Client: The target is the RpiB/LacA/LacB family sugar-phosphate isomerase from Parablautia muri: MKLAIGSDHCGYAMKMKMLPYLQEHHEVTDFGCYSTDMVDFPDIAQQICGAILSGKAERGIMFCSTGCGAVIACNKIKGIRAALCHDVYCAHQCVEHDDVQVIGLGGEVIGYYTAKEVIDSFLEAKFLGDEEFVRRLEKLEHLEAKF

The starting minibinder is: GVINKYARKVRKELSKENYESFEDFDEAAKEVAEEVYEEMIEELEEEGDEESVKELEEFYEMYVKPVFKNAQPAKPGTEPYKEGDKIKFKKLNQ

Co-folded model of the target and the binder:
Amino acid sequence: MKLAIGSDHCGYAMKMKMLPYLQEHHEVTDFGCYSTDMVDFPDIAQQICGAILSGKAERGIMFCSTGCGAVIACNKIKGIRAALCHDVYCAHQCVEHDDVQVIGLGGEVIGYYTAKEVIDSFLEAKFLGDEEFVRRLEKLEHLEAKF
Amino acid sequence: GVINKYARKVRKELSKENYESFEDFDEAAKEVAEEVYEEMIEELEEEGDEESVKELEEFYEMYVKPVFKNAQPAKPGTEPYKEGDKIKFKKLNQ
């Protein structure tokens, strides 16, 4: 799978530890950050989301302290559905039901091995495509366009 | 809206082929992203939809062009690092 990944300075260590694992199984583009120097998470989210909307990547993963801000930033970008995922159930369900394109997660919330299982669950999942899920996604697009 | 239509059209075009490498895919993705953009701008201009033209132009400049300008696929077994304003790759330490 073509992946867009990124982090702020708080998620950098987790991202760099996860990167070798992701590269074994996926085609990964890392949009930063590339050191522990401070960066603003919306700038990283913009690049991940641009990669998805341009077709360069299929899904995205953003590593932060908690992931909350990253998910907020992604969801302000038209065409993007992002979820905060710290458990395997939400990780696959958000794809299966809501066609989530980006997950955020926090290195201060979960450790590497839990994050790996969350990420595996997210990346393995497929949108179910049933009529009710499609209908709800159309309503989300209407909400997005309305305001 | 126009951004969602753009994204769906690009993904549909990219799904028509199988690519031999990630580098080949990335090169094709850049071309398809530009071709879809130009085609949609032309269509919207013919329709007189100036608002959608402006929105798509701003989106393309802010979200699409930067992704292809400085983003490089990470090769297996490498990690990115910064050298000045450039992003480079080095082998992962064992």

Consultant: All structures and binding effects here are computed predictions, presumably reasonable guesses, rather than measurements.

Client: What happens to binding with A29G? The binder's A29, in helix 2, only grazes the target's K56.

Consultant: Predicted binding gets much weaker, and no reliable bound arrangement emerges. So little contact is at stake that glycine's flexibility probably hurts by loosening the helix.

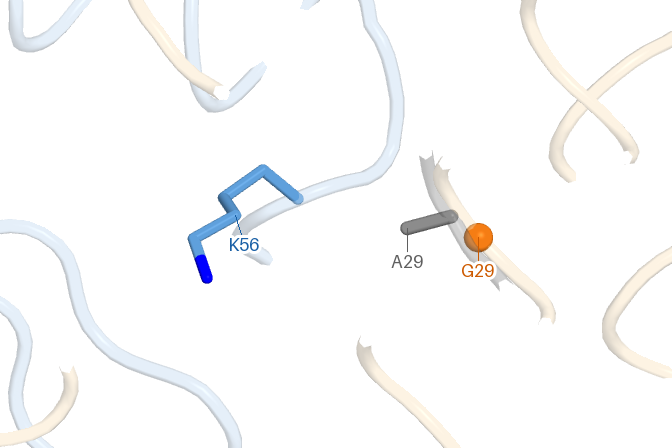
A29G beside target K56, with the old side chain gray, the new one orange and target residues blue. Dashes in these pictures mark polar contacts in a single prediction; the text follows the consensus of the predictions, so the two can differ.

Client: Is R11Y a stronger binder? In helix 1, R11 hydrogen-bonds to the target backbone at I52 and A57.

Consultant: No, it's predicted to be weaker. Tyrosine finds no lasting contact, although binder I3 gains one with target L53. The bulky ring may simply suit this spot poorly.

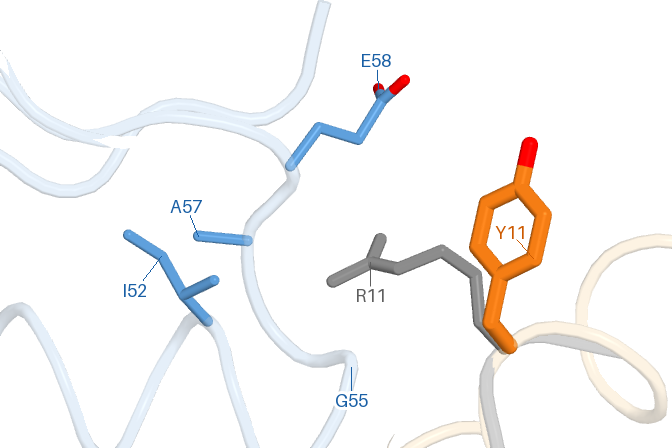
R11Y with target I52, G55, A57 and E58.

Client: Do F25L and T78M together improve complementarity? F25 in helix 2 rests against target K2 and K56, while T78's backbone, in strand 1, hydrogen-bonds to target Q23.

Consultant: No, modelled binding worsens sharply. L25 keeps only K2, M78 has no stable partner, and binder F22, M62 and Y63 lose contacts too. Leucine may cover the lysines less well than a ring, but either swap could be responsible.

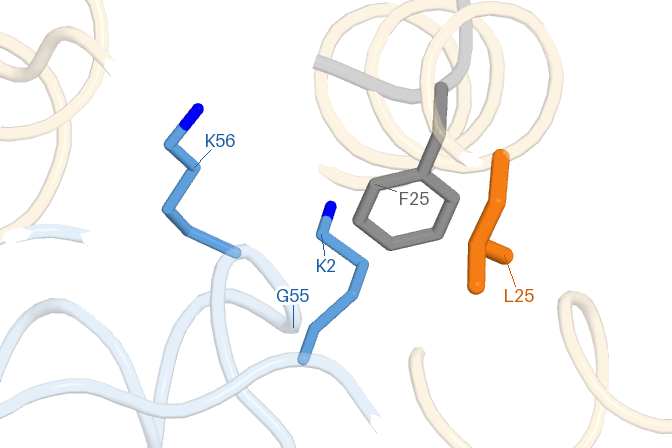
F25L with target K2, G55 and K56.

Client: Summarise the binding consequence of Q72P. This binder loop glutamine just brushes target T29.

Consultant: Enhanced binding is predicted, so this design becomes the baseline on which swaps are made. Proline still only brushes T29, but the neighbouring A71 backbone gains a hydrogen bond to target K56. Proline's rigidity plausibly holds the loop in a useful shape.

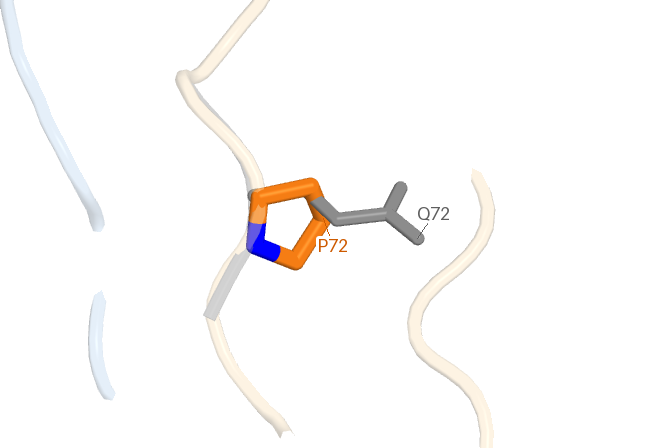
Q72P, with no target residue near enough to draw.

Client: What happens if we go with F25K and I87T? F25 lies against target K2 and K56, and I87, in strand 2, against target Y34.

Consultant: Binding is expected to weaken. T87 keeps Y34 and adds a hydrogen bond to it, but K25 merely skims target K2 and E27. Binder F22 loses its packing, though the loop from P73 to P76 gains contacts. A positive charge among target lysines is my suspect, but it isn't isolated here.

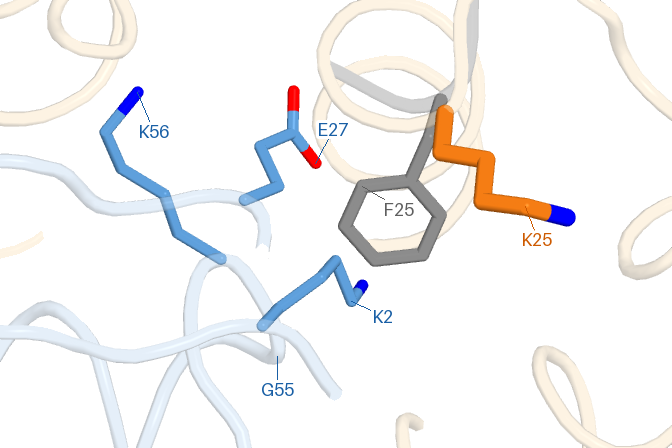
F25K with target K2, E27, G55 and K56.

Client: Is the Y6F design stronger? Y6, in helix 1, has only glancing contact with target L53 and S54.

Consultant: No, it's predicted to bind about as well, and the baseline keeps tyrosine. Phenylalanine makes the same faint contacts, suggesting the hydroxyl contributes little.

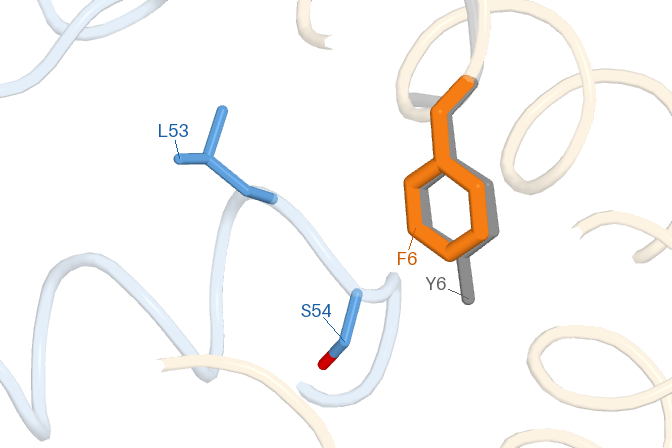
Y6F with target L53 and S54.

Client: Does V64K improve the fit? V64 in helix 3 sits against target S54.

Consultant: No, computed binding worsens greatly, and the binder has no dependable placement. A long, charged side chain probably cannot be accommodated where compact valine packs.

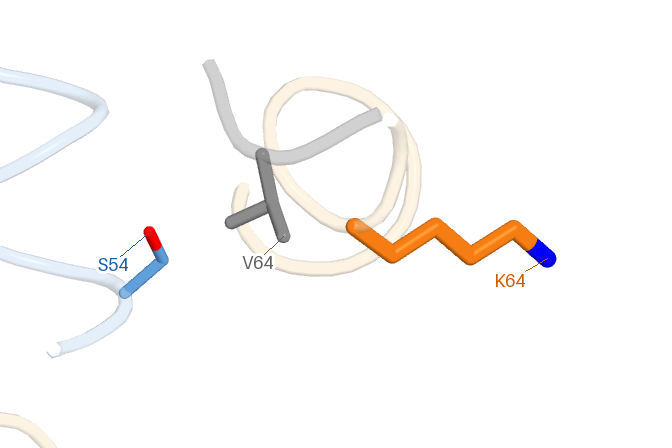
V64K beside target S54.

Client: Sum up F22Q with E55D. F22 in helix 2 contacts target K2, E27 and V28, and E55 in helix 3 forms a salt bridge with target K78.

Consultant: Reduced binding is predicted. Q22 retains only E27, and the salt bridge disappears. Binder V67 also loses target Q47, and A71 its hydrogen bond. Aspartate may be too short and glutamine a poor substitute for the ring, but their effects can't be separated.

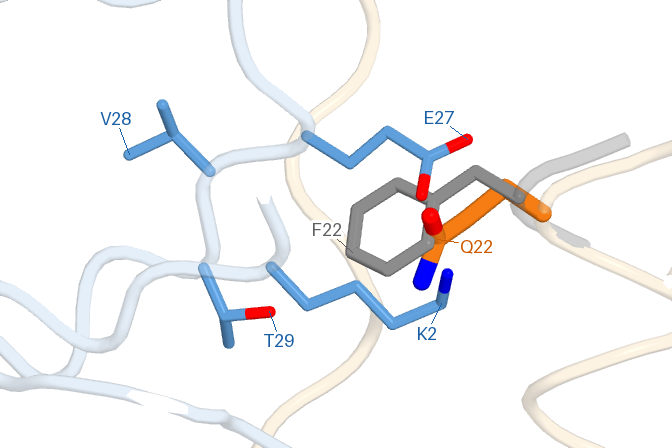
F22Q with target K2, E27, V28 and T29.

Client: What happens with A33F? A33 in helix 2 scarcely reaches target S54.

Consultant: Predicted binding falls steeply, with no trustworthy complex. Alanine likely occupies a tight space, where a large ring would disturb the binder's fold or its approach to the target.

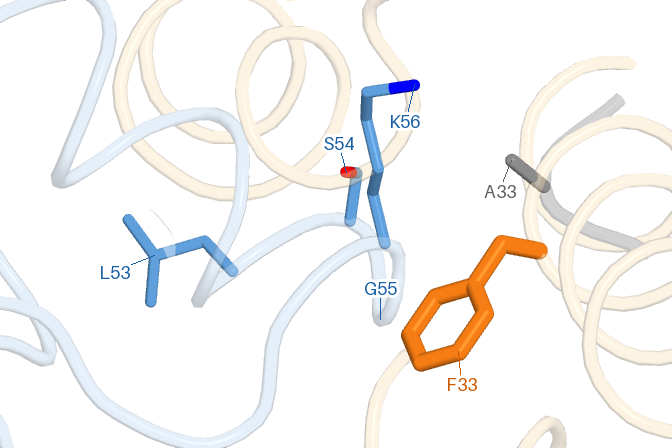
A33F laid onto the baseline's pose, with target L53, S54, G55 and K56.

Client: Is K75I a stronger binder? The backbone of loop residue K75 hydrogen-bonds to target Q23.

Consultant: No, it's modelled as weaker. I75 loses that bond and hardly meets Q23. Since the bond comes from the backbone, the branched side chain may act by altering the loop's shape.

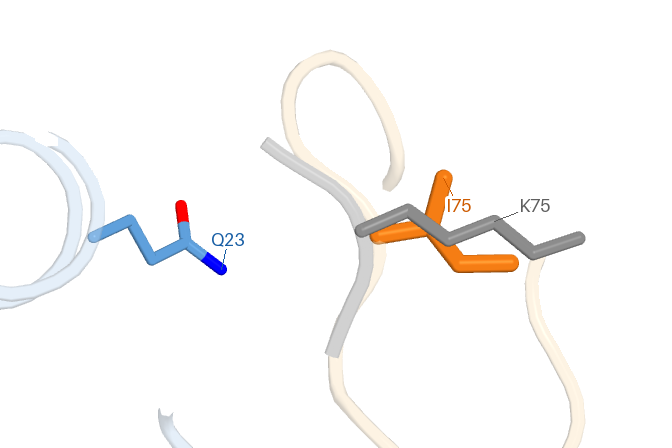
K75I beside target Q23.

Client: Do F25Y and A71G improve complementarity? F25 leans on target K2 and K56. Loop residue A71 touches target F31 and hydrogen-bonds through its backbone to K56.

Consultant: Yes, predicted binding improves, and both swaps join Q72P in the baseline. Y25 preserves the lysine packing and adds a hydrogen bond to the backbone of target G55. G71 gives up F31 but keeps K56. Binder N70 and G77 gain hydrogen bonds to target Q47 and Q23 respectively, while Y63 loses target G50. Keeping the ring while adding a hydroxyl is an attractive explanation, though glycine may contribute too.

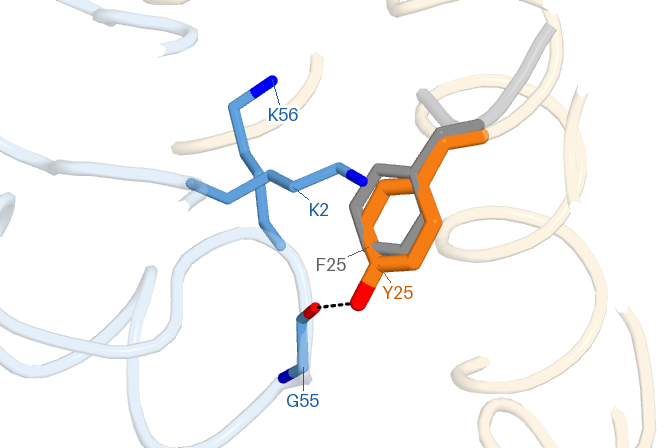
F25Y with target K2, G55 and K56.

Client: Summarise the effect of V67T with T78I. V67 in helix 3 nestles among target F31, Q47, G50, A51 and K56, and T78's backbone bonds to target Q23.

Consultant: Greatly reduced binding is predicted, without a credible docked structure. Threonine is about valine's size but would put a hydroxyl in a largely nonpolar pocket. That seems costly, although T78I could share the blame.

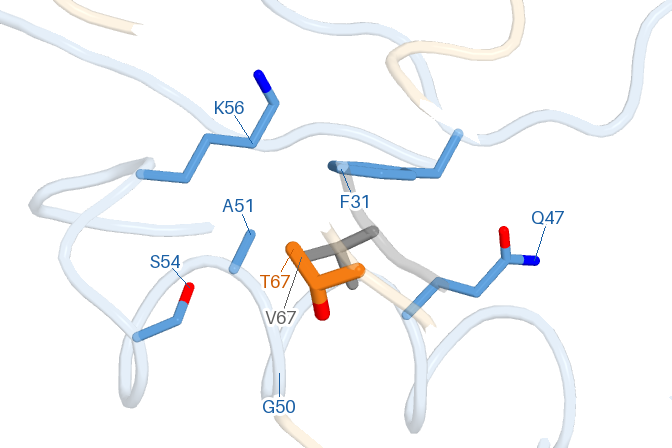
V67T with target F31, Q47, G50, A51, S54 and K56.

Client: What happens to binding with I3Q? In the baseline, I3 in helix 1 presses against target L53 and K78.

Consultant: It's expected to get much weaker. Q3 holds K78 but loses L53, and binder N70 loses its bond to target Q47. The target leucine presumably prefers a hydrophobic neighbour to a polar amide.

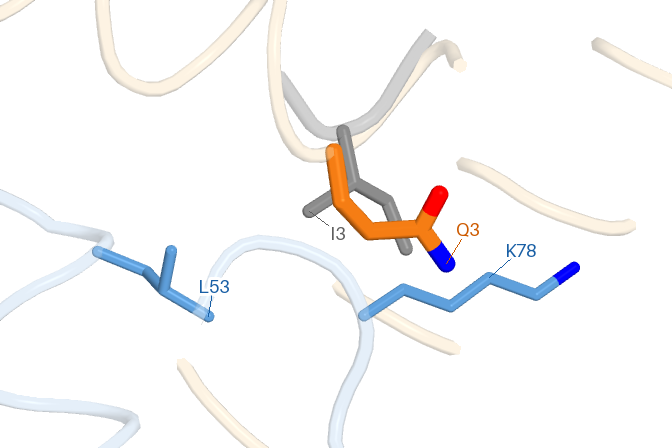
I3Q with target L53 and K78.

Client: Is I87H stronger? I87 is the strand 2 residue lying against target Y34.

Consultant: No, it's predicted to be far weaker. Histidine makes only marginal contact with Y34, and binder G71 and G77 lose their backbone hydrogen bonds to the target. Isoleucine and threonine both pack here, so their branched shape may help seat this region.

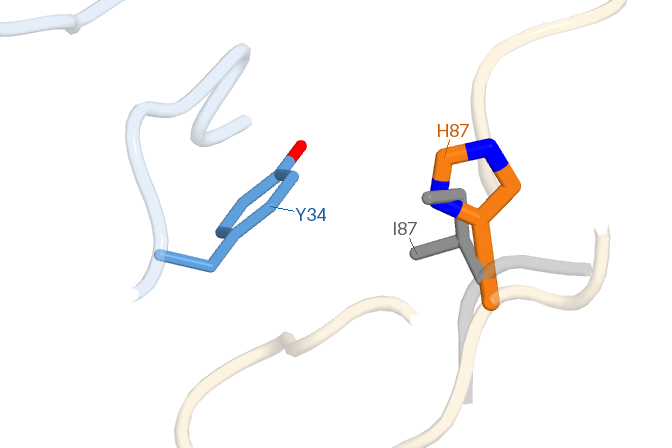
I87H beside target Y34.

Client: Does R11V improve the interface? The baseline's R11 still hydrogen-bonds to the backbone of target I52 and A57.

Consultant: Yes, computed binding improves, and the swap enters the baseline. Valine has no persistent target contact, so the contacts don't explain the gain. Tyrosine loses the same bonds and fares worse, which suggests they are dispensable and a smaller side chain fits more easily.

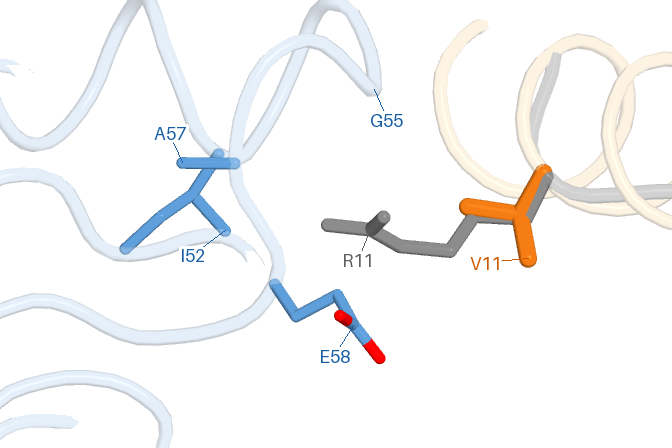
R11V with target I52, G55, A57 and E58.

Client: Sum up the consequence of L14Y. L14 in helix 1 rests on target G55.

Consultant: Strongly reduced binding is predicted, and no convincing binding mode remains. Glycine lets leucine approach the target backbone closely, probably leaving too little room for tyrosine.

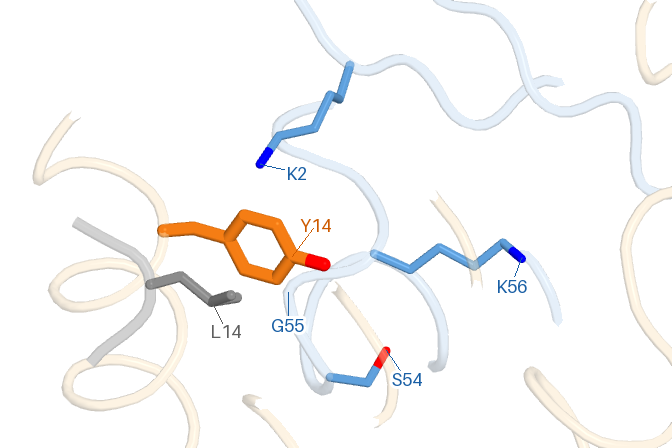
L14Y with target K2, S54, G55 and K56.

Client: Which design comes out best overall?

Consultant: The one carrying R11V, F25Y, A71G and Q72P. It is predicted to bind far better than the start, with a confidently modelled interface.

Its sequence is: GVINKYARKVVKELSKENYESFEDYDEAAKEVAEEVYEEMIEELEEEGDEESVKELEEFYEMYVKPVFKNGPPAKPGTEPYKEGDKIKFKKLNQ

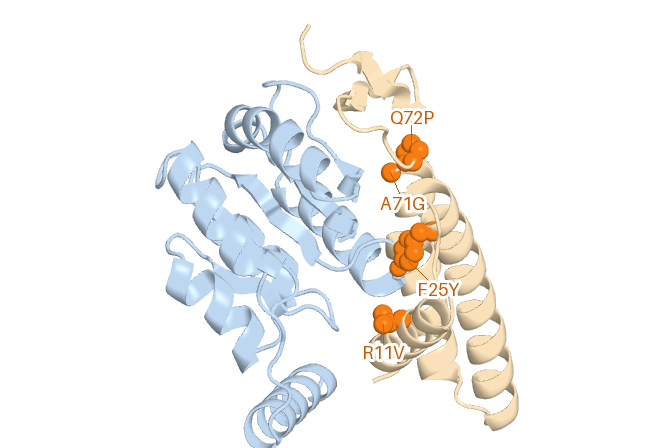
The final complex, with the target pale blue, the binder pale orange and side chains that differ from the start as orange spheres.

Client: What does this target want from a binder?

Consultant: The predictions favor closely fitted hydrophobic side chains along the target's G50 to K56 stretch: isoleucine at binder position 3, leucine at 14, and valine at 64 and probably 67. Paired swaps point to aromatic rings at 22 and 25, with tyrosine at 25 both covering the target's lysines and reaching its backbone. Binder R8, D26 and E55 supply salt bridges to target E141, K56 and K78 respectively, though none is tested alone.

Around that core, the predictions favor valine at 11, proline at 72, and keeping lysine at 75 and isoleucine at 87. They argue against polar or charged replacements at the hydrophobic contacts, bulky rings at 11, 14 or 33, and glycine within the helix at 29.